How does a small protein grip a surface that offers an exposed strand edge, a few greasy side chains and a scattering of negative charges? The strand calls for backbone hydrogen bonds, the hydrophobic groups need covering, and the acids are costly to bury without partners. That is the problem facing a 63-residue minibinder against a HicB-like antitoxin domain-containing protein from Pseudomonadota. Every structure and every effect on binding described here is a computed prediction, not a measurement.

The target sequence: MQYPAVFSPDPSGGYVVTFPDIPEAITQGDTESEAICMAEDALVTALDFYFEDRRQVPAPSRPQFGQRLVALPAELAERVRSLNAALGRQGLGAFQA

The starting design: MSRRYIFTLRDDNGEIYPYDAADILRAVKKGNLEVFPESLRPKIKKAKKYLKEYFEEFFEKNQ

Here is the predicted structure of the unmutated complex.
Amino acid sequence: MQYPAVFSPDPSGGYVVTFPDIPEAITQGDTESEAICMAEDALVTALDFYFEDRRQVPAPSRPQFGQRLVALPAELAERVRSLNAALGRQGLGAFQA
Amino acid sequence: MSRRYIFTLRDDNGEIYPYDAADILRAVKKGNLEVFPESLRPKIKKAKKYLKEYFEEFFEKNQ
């Protein structure tokens, strides 16, 4: 399970990283390598709030040109699938009532 | 359901700080970055434009 991320370069060096599908996740790295590591951390951090709030996690979009895919750890990807399946079986009516 | 936008920053020692992005934007608007560790202030400045764009409507309403 991989989410597209936007790496926006800063003129003084480094990148701000955002996720089109997970707008709650924002980070920054001073190098491309640091920004990649921080993107993984920021995605995990944002998903913890989805789990806490029991919100359906948005499915990954197709990457647009220039966007980079960021992988979830396998354990977390399974938690996402289990949460979304449980919410689907219980019906979205509990959230929309 | 509240949305919490989390701006995660790493300092020069590798310490990771998950900030509420709204708190960062509020401090940047007031010009008061002194509440943040000195090593993080340049990183916060780089992100100011993106945070402002994401929170323009909410920021105006929250005052």

At the start, the binder's first strand pairs with the target's, with binder I6 and T8 hydrogen-bonding to the backbone of target E24 and I26. The binder's second helix covers the target's sheet, while its N-terminal loop lies near target F49. Mutations always refer to the binder, and each candidate is built from, and compared with, the best design so far.

The first candidate combines M1S, F7V and P18V, and predicted binding is essentially unchanged. In the first strand, V7 keeps target I26 but gives up the phenylalanine's contacts with T27 and Q28. In the second, V18 settles against target T45, while S1 has no lasting partner. Gains and losses may cancel, and the starting design stays.

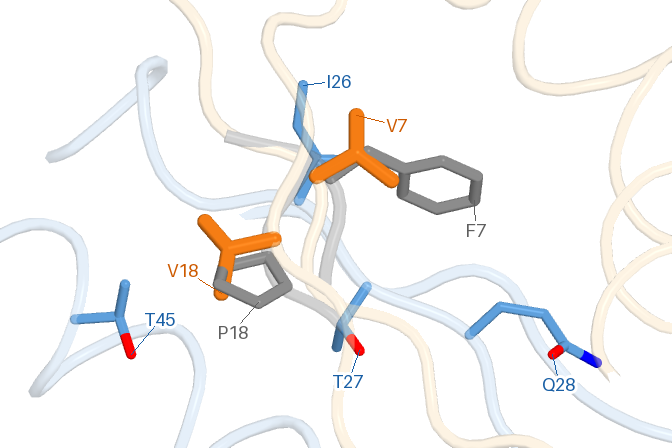
F7V and P18V beside target I26, T27, Q28 and T45, with old side chains gray, new ones orange and target residues blue. Only one of the repeated predictions is pictured each time, with dashes for its possible hydrogen bonds; the text follows the consensus of the predictions, so the two can differ.

I6L alone also leaves predicted binding about the same. Leucine preserves the backbone bonds and leans on target F49 as isoleucine does, so either hydrophobic shape seems to fit. It is not adopted.

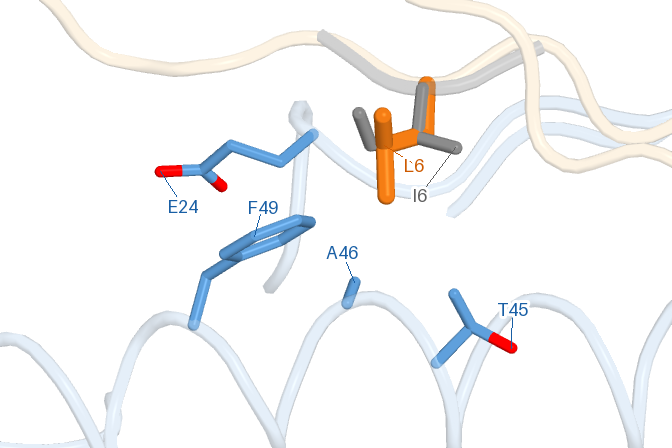
I6L with target E24, T45, A46 and F49.

Together, R4V, R10G and K43R are predicted to weaken binding. Loop position 4 loses target F49 and its salt bridge to E52, and glycine at strand position 10 scarcely reaches target M38. In the helix, R43 keeps the bridges to target D30 and E34 but leaves Q28. Any of these losses could contribute.

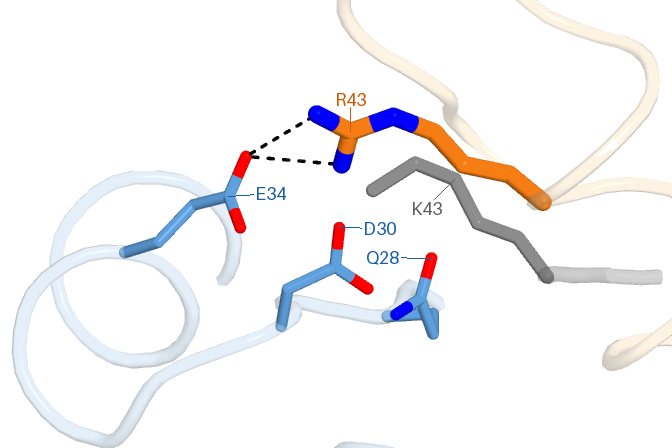
K43R with target Q28, D30 and E34.

With R3A, R10K and K43R, predicted binding is reduced. The chemistry looks reasonable: alanine removes a positive charge near target R55, and K10 adds a salt bridge to target E34. R43 again loses target Q28, making it a suspect, though it is never tested alone.

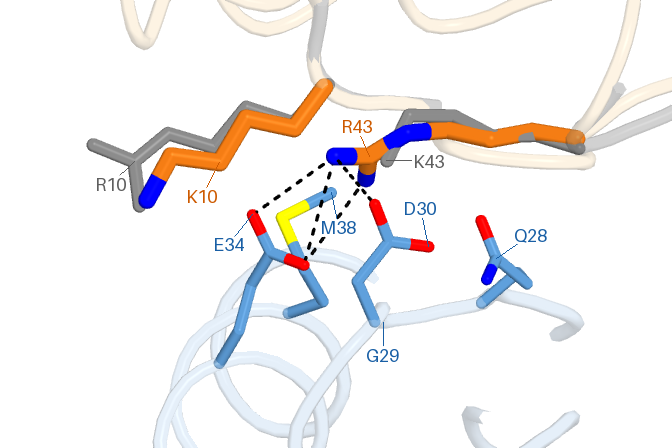
K43R and R10K near target Q28, D30, E34 and M38.

I6H, R10Y and Y54Q sharply reduce predicted binding, leaving no reliable model of the complex. Polar groups replace binder I6, which lay against target F49, and Y54, which covered target T18 and I26. Lost hydrophobic packing is plausible, but the mutations cannot be separated.

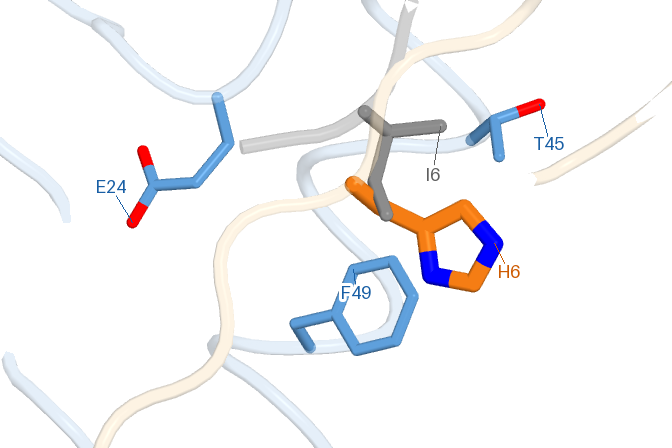
I6H with target E24, T45 and F49.

The combination of T8W, R10H and K43E is predicted to weaken binding greatly, and the binder's placement becomes uncertain. Tryptophan may be too large for threonine's place beside target M38, while E43 puts an acid where lysine paired with target D30 and E34.

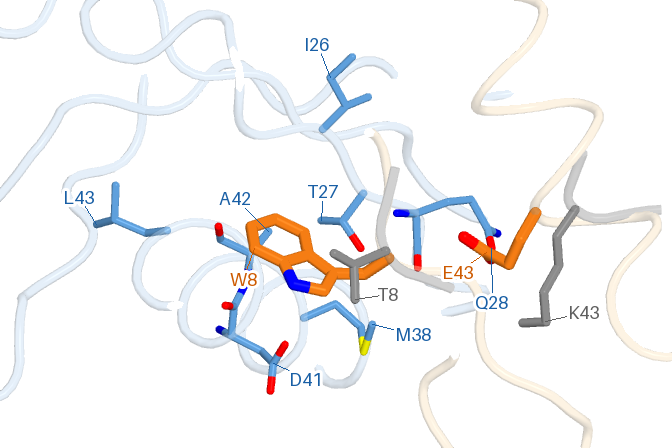
T8W and K43E, laid onto the earlier design's pose, near target I26, T27, Q28, M38 and A42.

Y50V makes little difference to predicted binding and is not kept. The smaller helix residue retains target V16 and loses S8, suggesting that the tyrosine's extra reach is dispensable in this design.

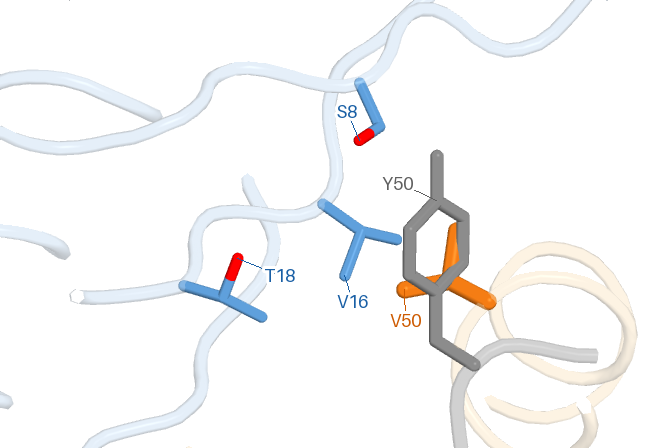
Y50V with target S8, V16 and T18.

Next come I6V, F7V and A47W, which lower predicted binding. V6 keeps its contacts, V7 retains only target I26, and W47 stretches from the helix across target V16, I26 and Q28. Meanwhile, binder K43, K46 and Y50 each lose some packing, so the new ring may gain ground at its neighbors' expense.

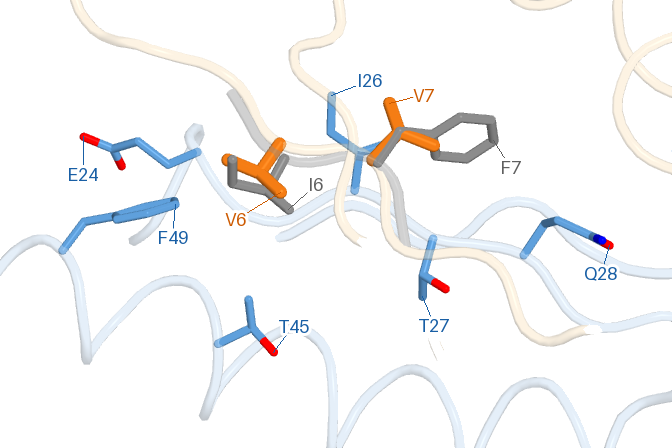
I6V and F7V with target E24, I26, T27, Q28, T45 and F49.

After T8S, predicted binding holds about level. Serine gives up target M38 but retains the hydrogen bonds to target I26 and T27, which use the binder's backbone and need no methyl group. Threonine stays.

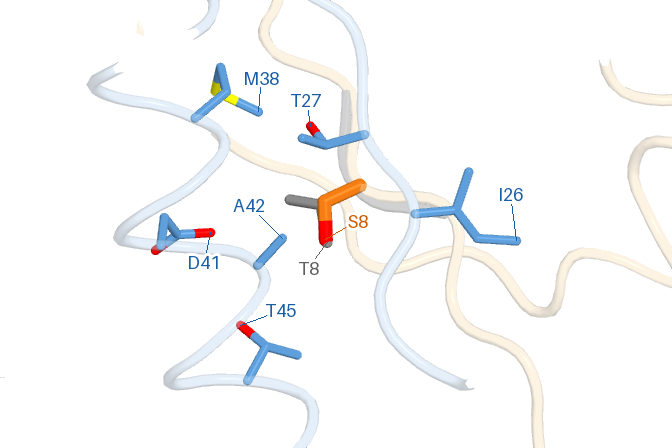
T8S with target I26, T27, M38, D41, A42 and T45.

L9K causes a large drop in predicted binding. This strand leucine only grazes target Q28 and M38, so its contacts do not explain why the mutant has no dependable pose. Perhaps a charge here disturbs the binder's own fold.

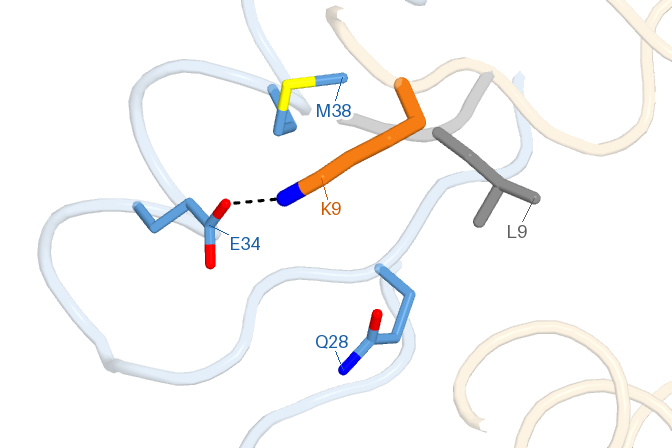
L9K with target Q28, E34 and M38.

For M1W, predicted binding is roughly unchanged. The terminal methionine merely brushes target D53 and R55, and tryptophan finds no stable contact despite its size. The starting design remains the best so far.

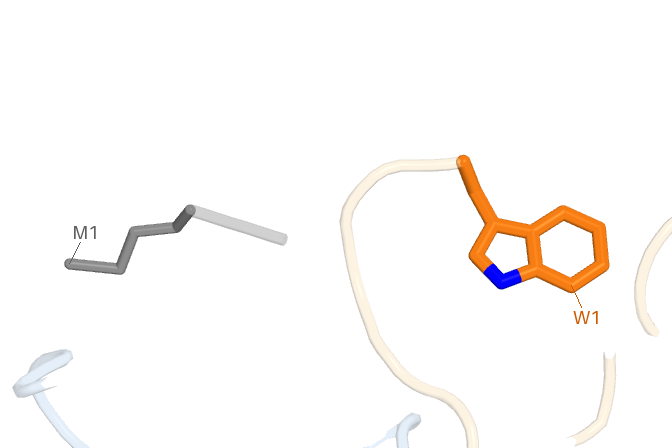
M1W, with the old binder laid onto the new pose and no target residue close enough to draw.

F7V on its own is predicted to strengthen binding, giving a new best design so far. Valine holds target I26 and releases T27 and Q28. Next door, binder T8 gains a hydrogen bond to target T27 and trades M38 for T45, although binder K43 and K46 lose salt bridges. A compact, strand-favoring residue may let the paired strands fit better. The earlier combinations containing F7V evidently masked its benefit.

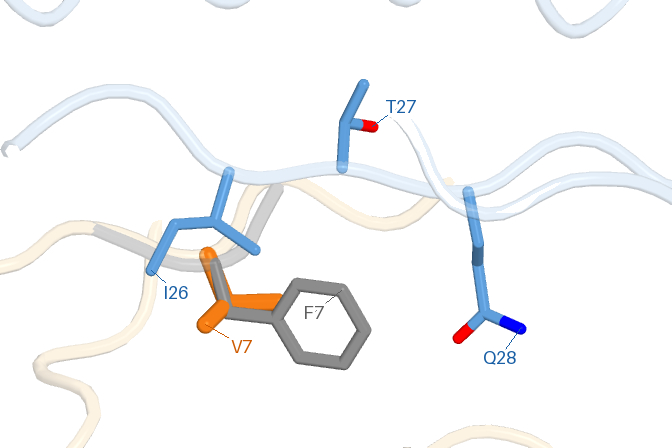
F7V with target I26, T27 and Q28.

Adding I6A, T8Y and R10K to this design reduces predicted binding severely, with no trustworthy bound arrangement. Alanine removes most of the side chain that met target F49, and tyrosine may crowd threonine's spot by target T27 and T45.

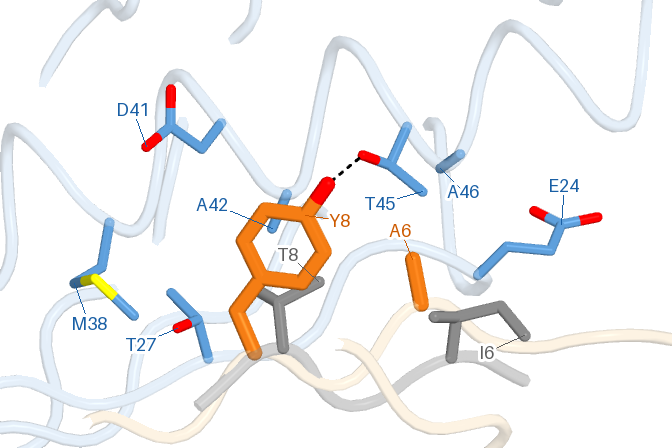
T8Y and I6A near target E24, T27, M38, A42 and T45.

With R4E, R10K and K43Q, predicted binding is greatly improved, and all three join V7 in the best design so far. E4 abandons the arginine's contacts with target F49 and E52, and Q43 lets go of target Q28 and D30. Position 10 stays on target M38 but switches its salt bridge from E34, its partner in the preceding design, to D41.

The binder also shifts: its P18 meets target T45, and its R3 leaves target E24 and the like-charged R55 to rest on F49. The gain may come from this reseating, though no single mutation can claim it.

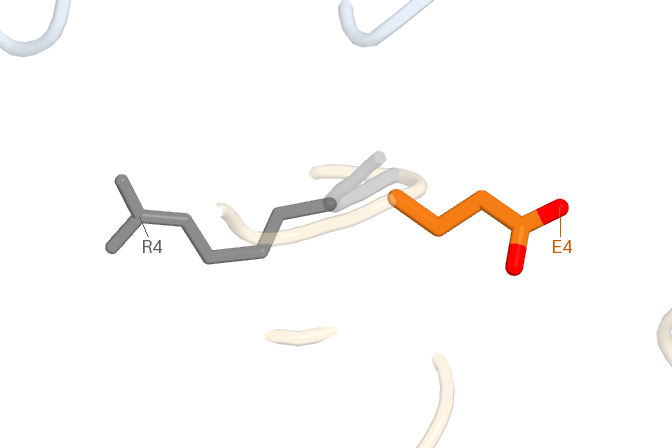
R4E, with the old binder laid onto the new pose and no target residue within drawing range.

F55L is predicted to weaken binding substantially. The phenylalanine, just past the second helix, covers target T18 and I26, whereas leucine hardly reaches I26. The pose moves, separating binder R3 from target F49 and binder K10 from target D41. The ring's broad face appears to help hold the arrangement in place.

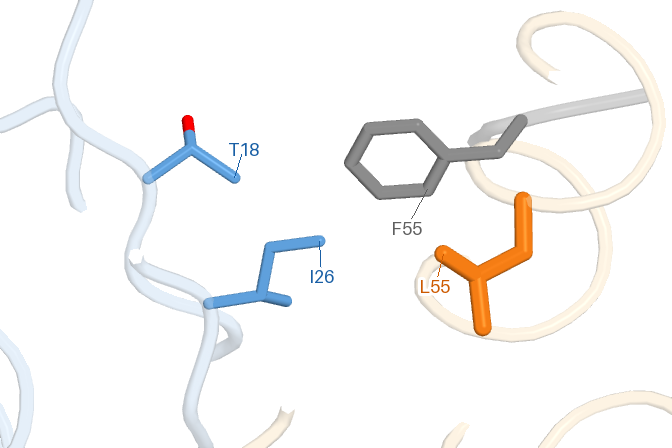
F55L with target T18 and I26.

E4R, K48R and F58Y send predicted binding steeply down. R4 regains target F49 and bridges to E52 and D53, Y58 reaches target P23, and R48 stays unengaged. However, the binder shifts, returning its R3 to the vicinity of target R55 and breaking K10's bridge to target D41. Attractive local contacts may come at the price of a better overall pose.

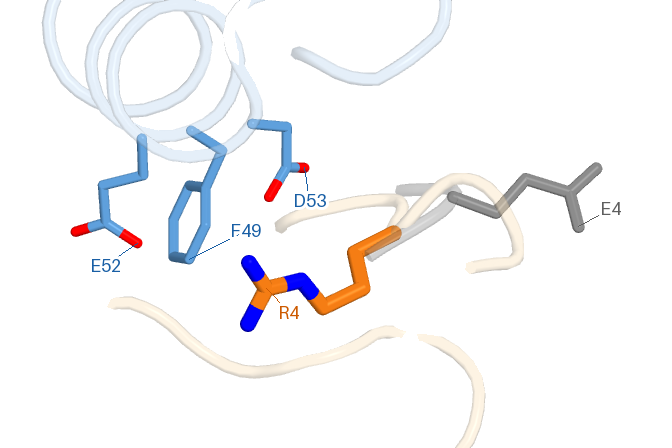
E4R near target F49, E52 and D53, with the old binder laid onto the new pose.

The candidate with I6W, T8L and F55Q has much lower predicted binding and cannot be placed with confidence. It enlarges both residues that hydrogen-bond to the target strand and removes the ring over target T18 and I26, so crowding and lost packing are both possible causes.

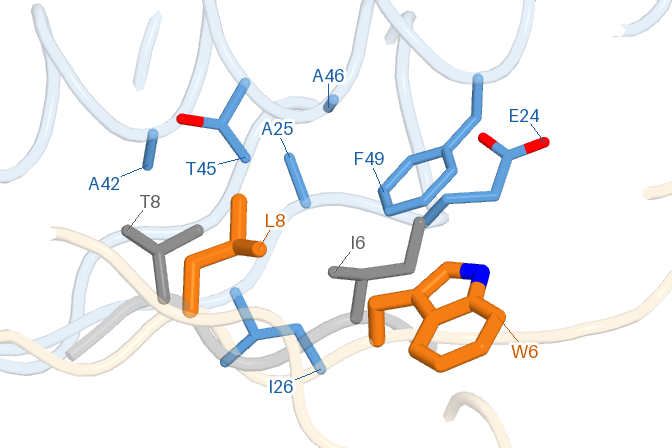
T8L and I6W near target E24, I26, A42, T45 and F49.

Y50H markedly reduces predicted binding. Histidine keeps target V16 and Q28, adding a contact with D10 and a hydrogen bond to Q28. Yet binder K46, E53 and Y54 lose their packing against target S12, P11 and P9, respectively. Since valine was tolerated in the starting design, the cause may be histidine's polarity, or a greater reliance on tyrosine in the shifted pose.

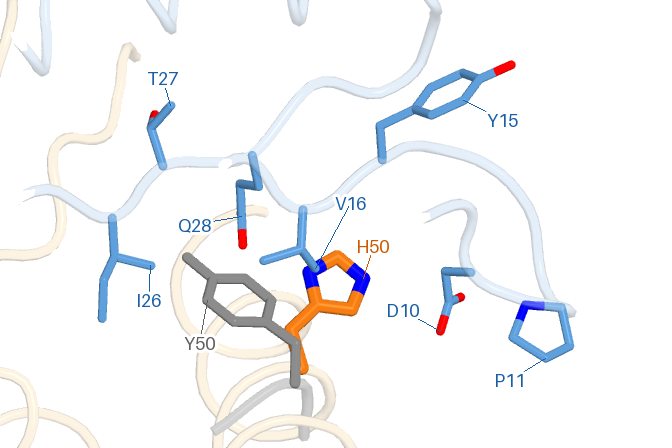
Y50H near target D10, P11, V16, I26 and Q28.

The best design overall carries R4E, F7V, R10K and K43Q. Its predicted binding is far stronger than that of the start, and its interface is modelled with confidence.

Its sequence: MSREYIVTLKDDNGEIYPYDAADILRAVKKGNLEVFPESLRPQIKKAKKYLKEYFEEFFEKNQ

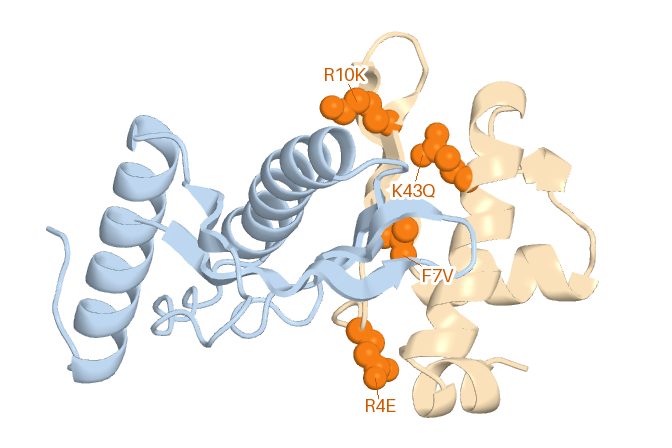
The final complex, with the target pale blue, the binder pale orange and side chains that differ from the start as orange spheres.

What the predictions favor against this target is, first, a snugly paired strand. That means a medium aliphatic residue at binder position 6 against target F49, valine over phenylalanine at 7 against target I26, and a small threonine or serine at 8. Every candidate with a bulkier residue at 8 fares much worse, though always alongside other mutations.

They also favor covering the target's sheet with binder Y50, Y54 and F55. Around the edges, they prefer binder E4, K10 and Q43 as a set, with K10 paired to target D41 and binder R3 lying on target F49, away from R55. The clearest things to avoid are lysine at binder position 9, histidine at 50 and leucine at 55. Extra bulk and extra salt bridges do not reliably improve predicted binding, so each is best judged by how the whole binder sits afterward.